Side-chain replacements in a nanobody modelled against integrase

Integrase target sequence: MLDDASNTPPQYVIELRAWISDWYDHAFKVGYVYPPFALDAAIADRLEGYFQAGLTPAEGAIAFFGLVH

Starting nanobody sequence: EVQLVESGGGLVQAGGSLRLFCAASGFTVSSYVMAWLRQAPGKRREWVADISPTGLIIRADSVKDRFTISRDNAKNTVSLQMNSLKPEDTAIYFCARSEDSSNKVGWPFEGFYAYWGQGTQVTVSS

Predicted complex (target, then binder):
């Protein structure tokens, strides 16, 4: 039974990681990034800020990569 | 049958490096979230790093500047390069796979992973 594991992650961590994964998949599809891609602390902090502000993954990709124009 | 076999562990002095390998069979490593976890004596198994099917890498803060997870799809292996090793890195290191191919992102907890190797011992002396 999957949910009987002794180590259940906090819901916030689950949601944040899913949001980041969607952000990455979008950025990969549109050509902003290429695999493999490692999250460093600075990138992770910025992405968490977008997540907490209620941006969608696509809006977060525009916010992250659009600023480098 | 799903099998994971870790290798490359050993005794190393603090500041040294090791590279761990995980040979997978029964599935394609690029189709699943693959991870390294570790268990120090008397402690719960701790997530170290994972790599998603699309190549997103996330690492624990305690190792992010020292350890690198990588994947070799042609050899169907996952590796962990460990640099600047510290005595607190002493543990049994396990290669793990997510339950199925629908998982696109790993969790930093052991309960996410359904398949495990037997582990390889890494001992870092001061």
């Amino acid at each position: 039974m999957l949910d009987d594991a002794s180590n259940t992650p906090p819901q916030y961590v689950i949601e944040l990681r899913a949001w980041i994964s969607d952000w990455y998949d979008h950025a990969f599809k549109v050509g902003y990034v290429y695999p493999p891609f490692a999250l460093d602390a600075a990138i992770a902090d910025r992405l968490e800020g977008y997540f907490q502000a209620g941006l969608t993954p696509a809006e977060g990709a525009i916010a992250f990569f659009g600023l480098v124009h | 049958e799903v099998q994971l076999v870790e290798s490359g562990g050993g005794l190393v002095q603090a500041g040294g490096s090791l590279r761990l390998f995980c040979a997978a069979s029964g599935f394609t490593v690029s189709s699943y979230v693959m991870a390294w976890l570790r268990q120090a004596p008397g402690k719960r198994r701790e997530w170290v790093a994972d790599i998603s099917p699309t190549g997103l890498i996330i690492r624990a803060d305690s190792v992010k500047d020292r350890f690198t997870i990588s994947r070799d799809n042609a050899k169907n292996t996952v590796s962990l390069q460990m640099n600047s090793l510290k005595p607190e890195d002493t543990a049994i290191y396990f290669c793990a796979r997510s339950e199925d191919s629908s998982n696109k992102v790993g969790w930093p907890f052991e309960g996410f992973y359904a398949y495990w190797g037997q582990g390889t011992q890494v001992t870092v002396s001061s």

The site spans a helical stretch of the target, including I14, R17, S21, Y24 and D25, and loops around P9 and F37 to L39. The nanobody meets it mainly through the CDR2 and CDR3 loops. Numbering is sequential along each chain.

Every structure here, and every gain, loss or lack of change, is a computed estimate and not a measurement. Each mutant is made from and compared with the parent, the best design so far.

1. Q: How does L56->Y in CDR2 fare? A: The mutant is inferior by the score. Binder L56 rests against target Y24 and L39, whereas tyrosine yields no reliable pose. Its longer, polar-tipped side chain may fit this hydrophobic patch poorly.

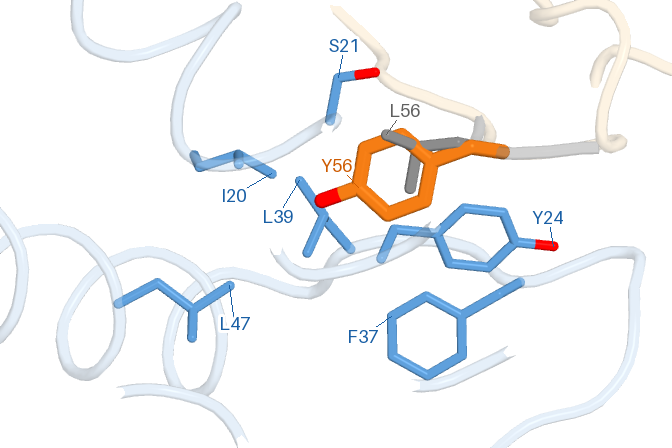
L56->Y is overlaid on the parent's pose, with the old side chain gray, the new one orange and target residues, including Y24 and L39, blue. Dashes in these pictures mark polar contacts in a single prediction; the discussion ignores those that don't recur across predictions.

2. Q: What does G106->R do in CDR3? A: It is expected to help, and this mutant becomes the parent. Glycine's backbone hydrogen bond to target R17 goes, and arginine finds no lasting partner. Elsewhere, binder K104 gains a salt bridge to target D22 and binder T54 meets target F28, while binder V105 loosens from target S21. The benefit therefore seems indirect.

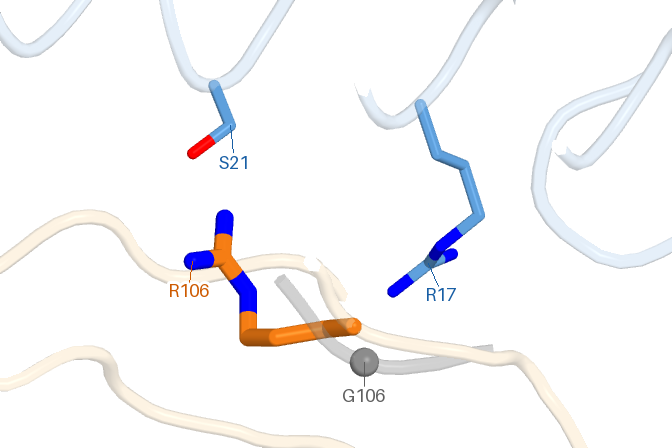
G106->R is shown beside target R17 and S21.

3. Q: What follows from G55->F/I58->W? A: The pair is expected to hurt. In the parent, G55 shares a backbone hydrogen bond with target F37, and I58 lies against target L39. The mutant cannot be placed with confidence. Two large rings may crowd this loop, though their effects cannot be separated.

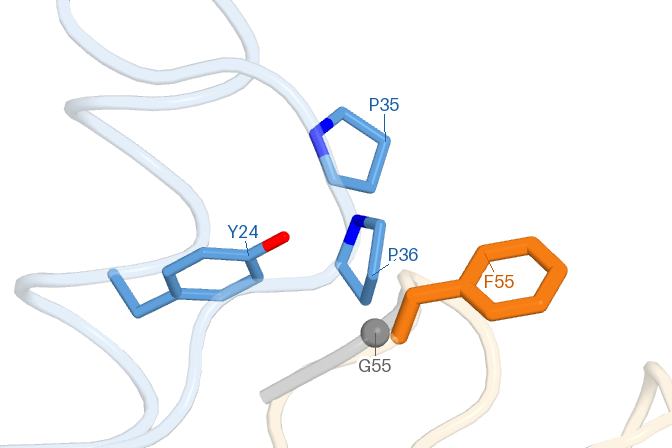
G55->F is shown with target Y24, P35 and P36.

4. Q: How does I57->R compare with the parent? A: It is far inferior by the score. Binder I57 pairs its backbone with target F37 and L39 and leans on target A38. Arginine leaves the pose uncertain, suggesting that the pairing benefits from a compact hydrophobic side chain suited to an extended strand.

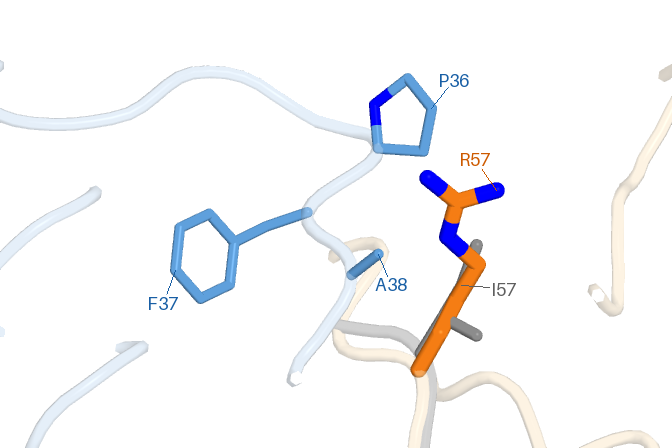
I57->R appears beside target P36, F37 and A38.

5. Q: What is the effect of T54->W/F109->V? A: By the score, this mutant is inferior. Binder T54 hydrogen-bonds to target Y24 and D25 and touches F28, while binder F109 covers target P9. No dependable pose remains. Bulk at a polar position, loss of a ring against proline, or both could be responsible.

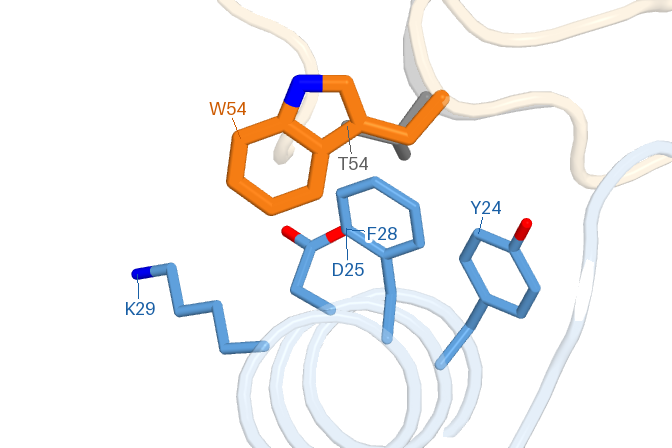
T54->W is drawn with target Y24, D25, F28 and K29.

6. Q: What happens with the isomer swap L56->I? A: It is expected to hurt greatly. Leucine nestles against target Y24, but isoleucine gives no convincing complex. Since size and hydrophobicity hardly change, branching nearer the backbone is the likely problem.

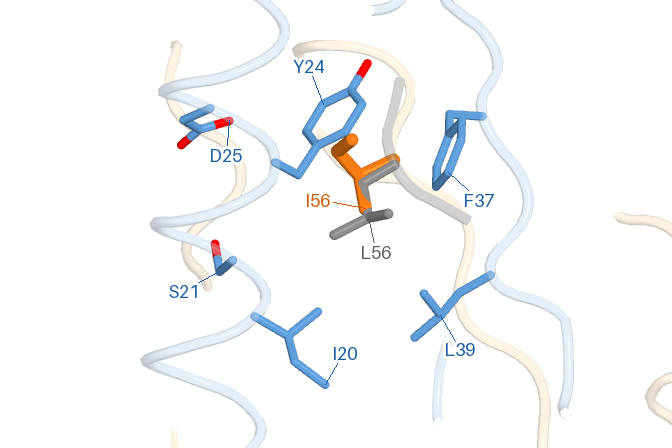
L56->I is laid onto the parent's pose near target Y24, F37 and L39.

7. Q: Where does L56->V rank? A: It too is far inferior by the score. Leucine's contact with target Y24 gives way to an unresolved pose. Valine is shorter and, like isoleucine, branches at the beta carbon, supporting the inference that this position needs leucine's shape.

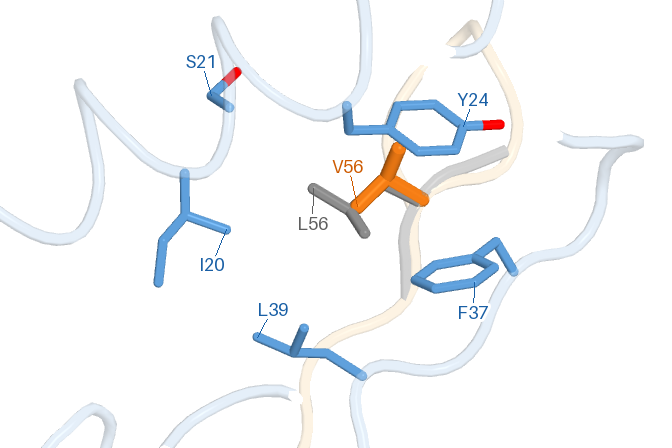
L56->V is overlaid on the parent's pose beside target I20, Y24 and L39.

8. Q: What does G55->W do? A: The replacement is expected to hurt. Glycine bonds to the backbone of target F37, and with tryptophan the nanobody has no well-defined placement. Glycine's small size or backbone freedom may suit this close approach.

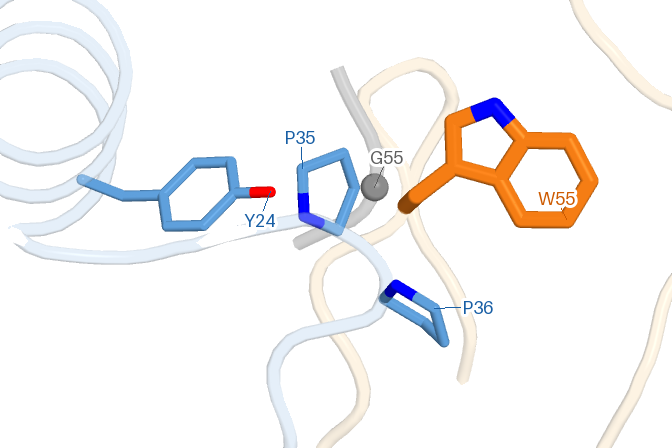
G55->W appears with target Y24, P35 and P36.

9. Q: How does T54->S/I57->R fare? A: The score marks it far inferior. Serine keeps a hydroxyl like the one threonine offers target D25, but no trustworthy pose shows that bond or the pairing with target F37 and L39. I57->R is very costly alone, so serine's share is unknown.

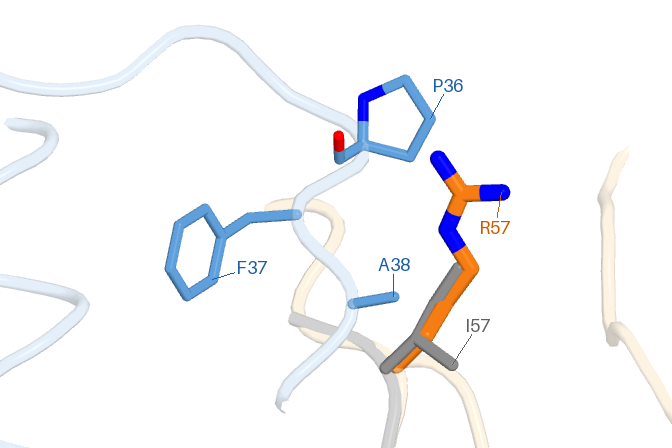
I57->R is set on the parent's pose beside target P36, F37 and A38.

10. Q: What comes of T54->I? A: It is expected to hurt considerably. Isoleucine retains threonine's branching, but its side chain cannot hydrogen-bond to target D25, and the pose becomes doubtful. A purely hydrophobic group probably sits badly beside that carboxylate.

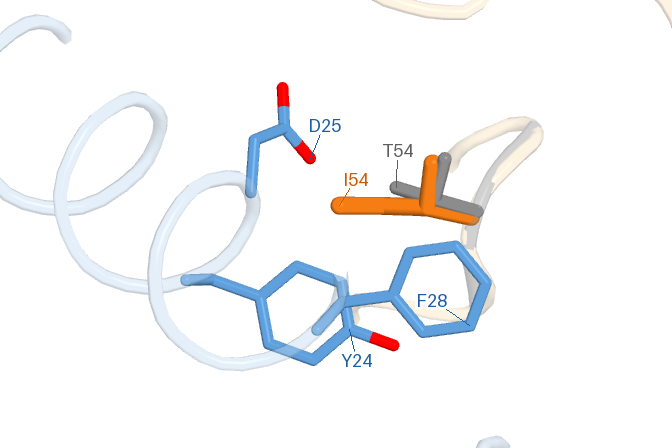
T54->I is superimposed on the parent's pose near target Y24, D25 and F28.

11. Q: How does L56->V/V105->A compare? A: This mutant is far inferior by the score and has no settled pose. In the parent, L56 lies against target Y24, while V105 only grazes target S21. Valine at 56 could explain the drop alone, so little is learned about alanine.

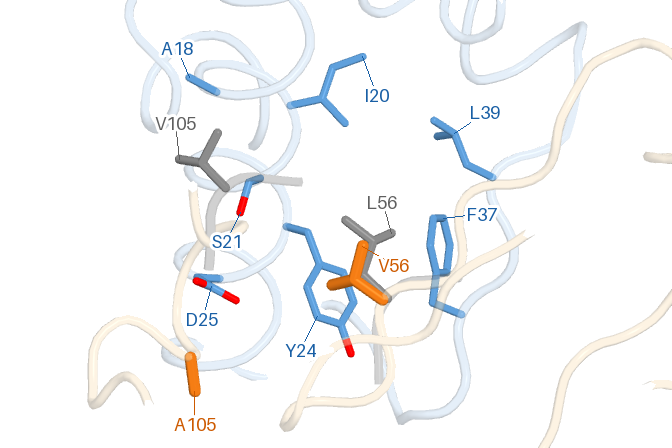
L56->V/V105->A is overlaid on the parent's pose with target A18, S21, Y24 and L39.

12. Q: What results from I57->W/W107->M? A: Together they are expected to hurt greatly. Binder I57 pairs with target F37 and L39, whereas binder W107 merely brushes target R17. The mutant cannot be positioned reliably. Disturbed pairing at 57 is a plausible cause, but neither replacement is tested alone.

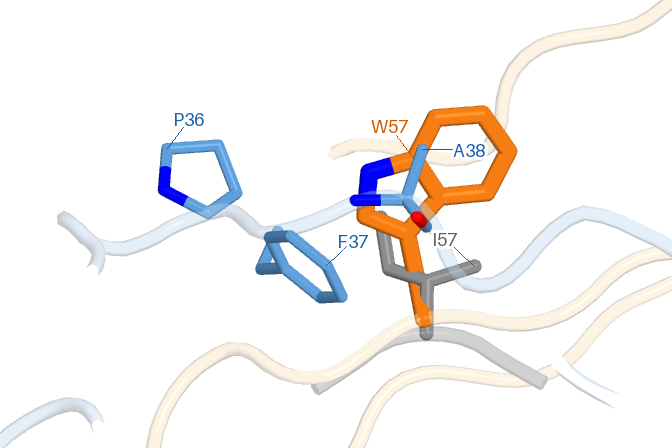
I57->W is shown beside target P36, F37 and A38.

13. Q: Where does I58->G/P108->R stand? A: It is inferior by the score. Binder I58 contacts target L39 and binder P108 contacts target R17, and replacing both leaves the complex ill-defined. Glycine removes hydrophobic surface, while arginine may repel target R17.

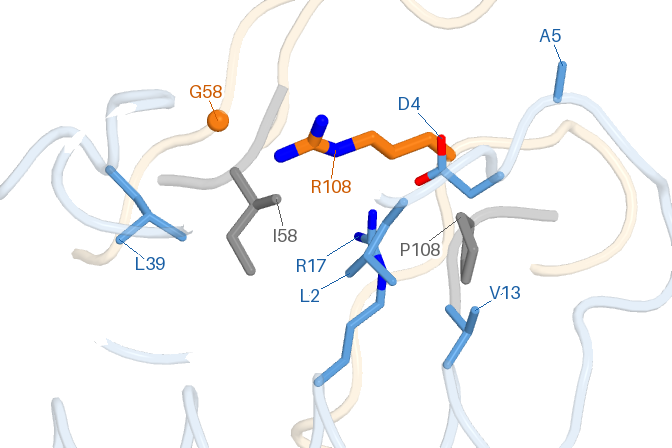
I58->G/P108->R is drawn with target V13, R17 and L39.

14. Q: What is the effect of V105->F/W107->L? A: The mutant is superior by the score and becomes the parent. Binder W107 only skims target R17, but L107 settles against target I14, and binder P108 gains contact with target D3. Position 105 goes from grazing target S21 to having no consistent partner. A better hydrophobic fit at 107 may explain the gain, although the replacements are not separated.

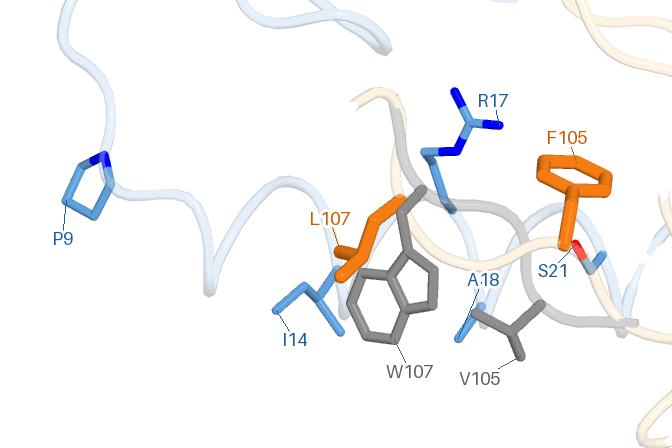
V105->F/W107->L appears with target I14, R17, A18 and S21.

15. Q: What does T54->K/G55->Q do? A: The pair is expected to hurt. Lysine turns threonine's hydrogen bond with target D25 into a salt bridge and still contacts target Y24 and F28. Glutamine keeps the backbone bond to target F37 and reaches target P35 and P36. Binder K104 loses its salt bridge to target D22, but the contacts otherwise do not explain the decline.

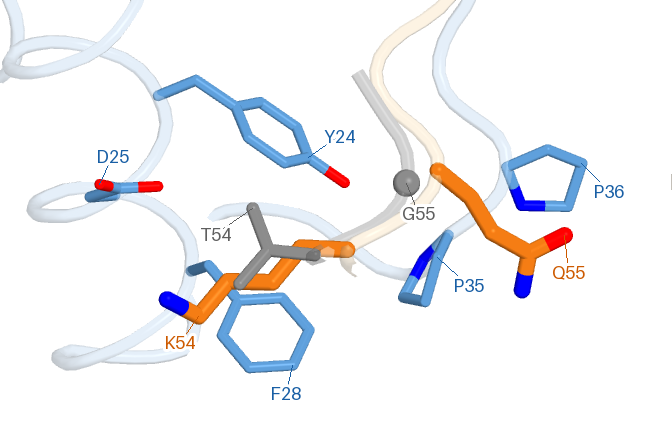
T54->K/G55->Q is shown with target Y24, D25, F28, P35 and P36.

16. Q: How does I58->N/P108->G fare? A: By the score it is far inferior, and its pose is indeterminate. Binder I58 lies against target R17 and L39, and binder P108 against target D3 and R17. The replacements probably strip nonpolar surface from around that arginine, and glycine may also slacken CDR3.

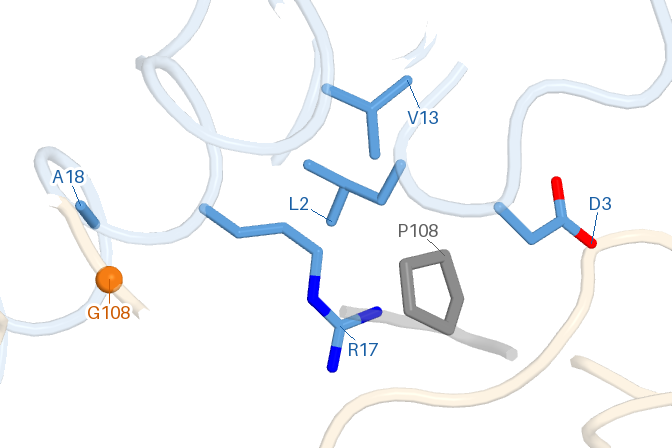
P108->G is laid onto the parent's pose near target D3, V13 and R17.

17. Q: What follows from T54->K/R106->G? A: The combination is expected to help and is carried forward. Lysine replaces the hydrogen bond to target D25 with a salt bridge, keeping the backbone bond to target Y24 but not the contact with F28. Position 106 bonds through its backbone to target R17 in both parent and mutant. Binder F105 now rests on target A18 and S21, and binder L107 reaches target R17, while binder W47 leaves target D3. Charge pairing and a closer-fitting CDR3 may both contribute.

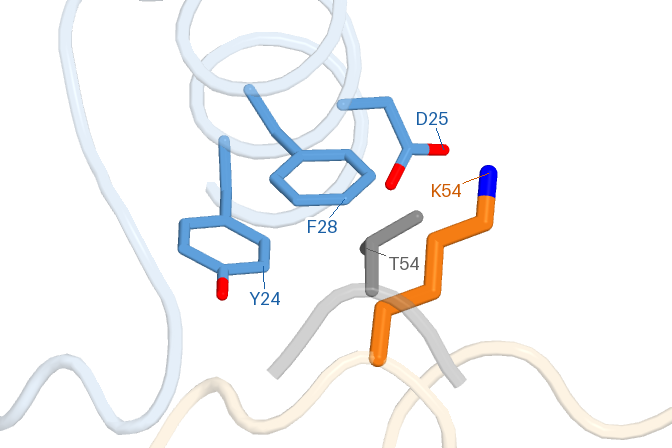
T54->K is drawn beside target Y24, D25 and F28.

18. Q: What happens with L107->D? A: It is expected to hurt greatly. Leucine lies against target I14 and R17, whereas aspartate scarcely reaches R17 despite its opposite charge. The pose shifts, and binder F105 trades its packing against target A18 and S21 for a backbone hydrogen bond to S21. This spot appears to need hydrophobic surface.

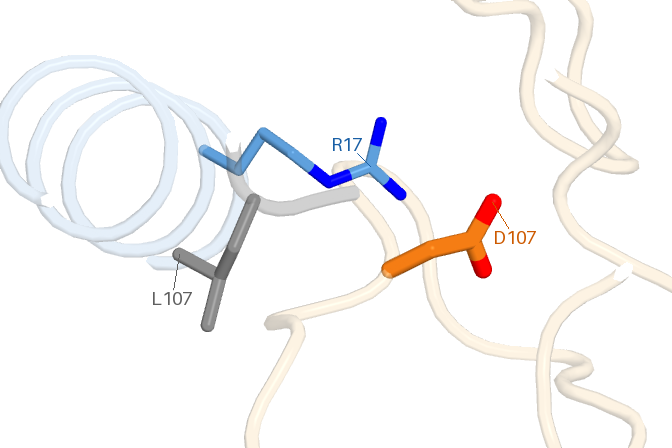
L107->D is shown near target R17, with the parent laid onto the mutant's pose.

19. Q: How does P108->R compare on its own? A: It is far inferior by the score. Proline fits against target V13 and R17, while arginine makes only glancing contact with R17. A new salt bridge from binder K104 to target D25 does not compensate. Lost packing, lost rigidity and charge repulsion are all plausible causes.

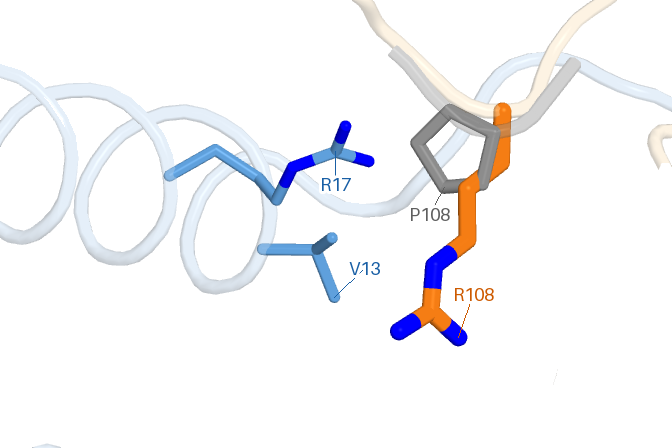
P108->R appears beside target V13 and R17.

The best design overall is mutant 17, which is far superior to the start by the score and has a confidently predicted interface. It carries T54->K/V105->F/W107->L, with position 106 back to glycine.

Its sequence is: EVQLVESGGGLVQAGGSLRLFCAASGFTVSSYVMAWLRQAPGKRREWVADISPKGLIIRADSVKDRFTISRDNAKNTVSLQMNSLKPEDTAIYFCARSEDSSNKFGLPFEGFYAYWGQGTQVTVSS

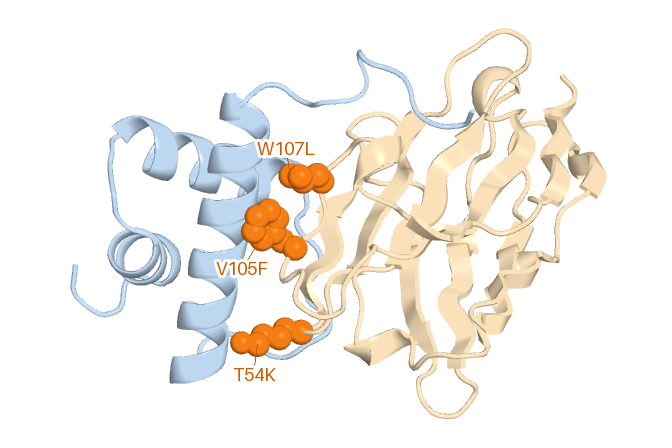
The final complex shows the target in pale blue and the binder in pale orange, with side chains that differ from the start as orange spheres.

Against this target, the predictions favor a CDR2 that pairs backbone to backbone with target F37 and L39, using glycine at 55 and isoleucine at 57. Leucine at 56 and isoleucine at 58 supply the neighboring hydrophobic contacts. Position 54 suits a polar partner for target D25, with lysine in the best design, though its benefit is seen only alongside glycine at 106.

They also favor surrounding target R17 with a salt bridge from binder D50, a backbone hydrogen bond from G106 and nonpolar surface from W47, I58, F105, L107 and P108. Binder L107 and P108 extend that surface to target I14 and V13, and binder F109 covers the target loop at P9. The predictions argue against beta-branched residues or tyrosine at 56, bulk at 55, isoleucine at 54, arginine at 57 or 108, and aspartate at 107.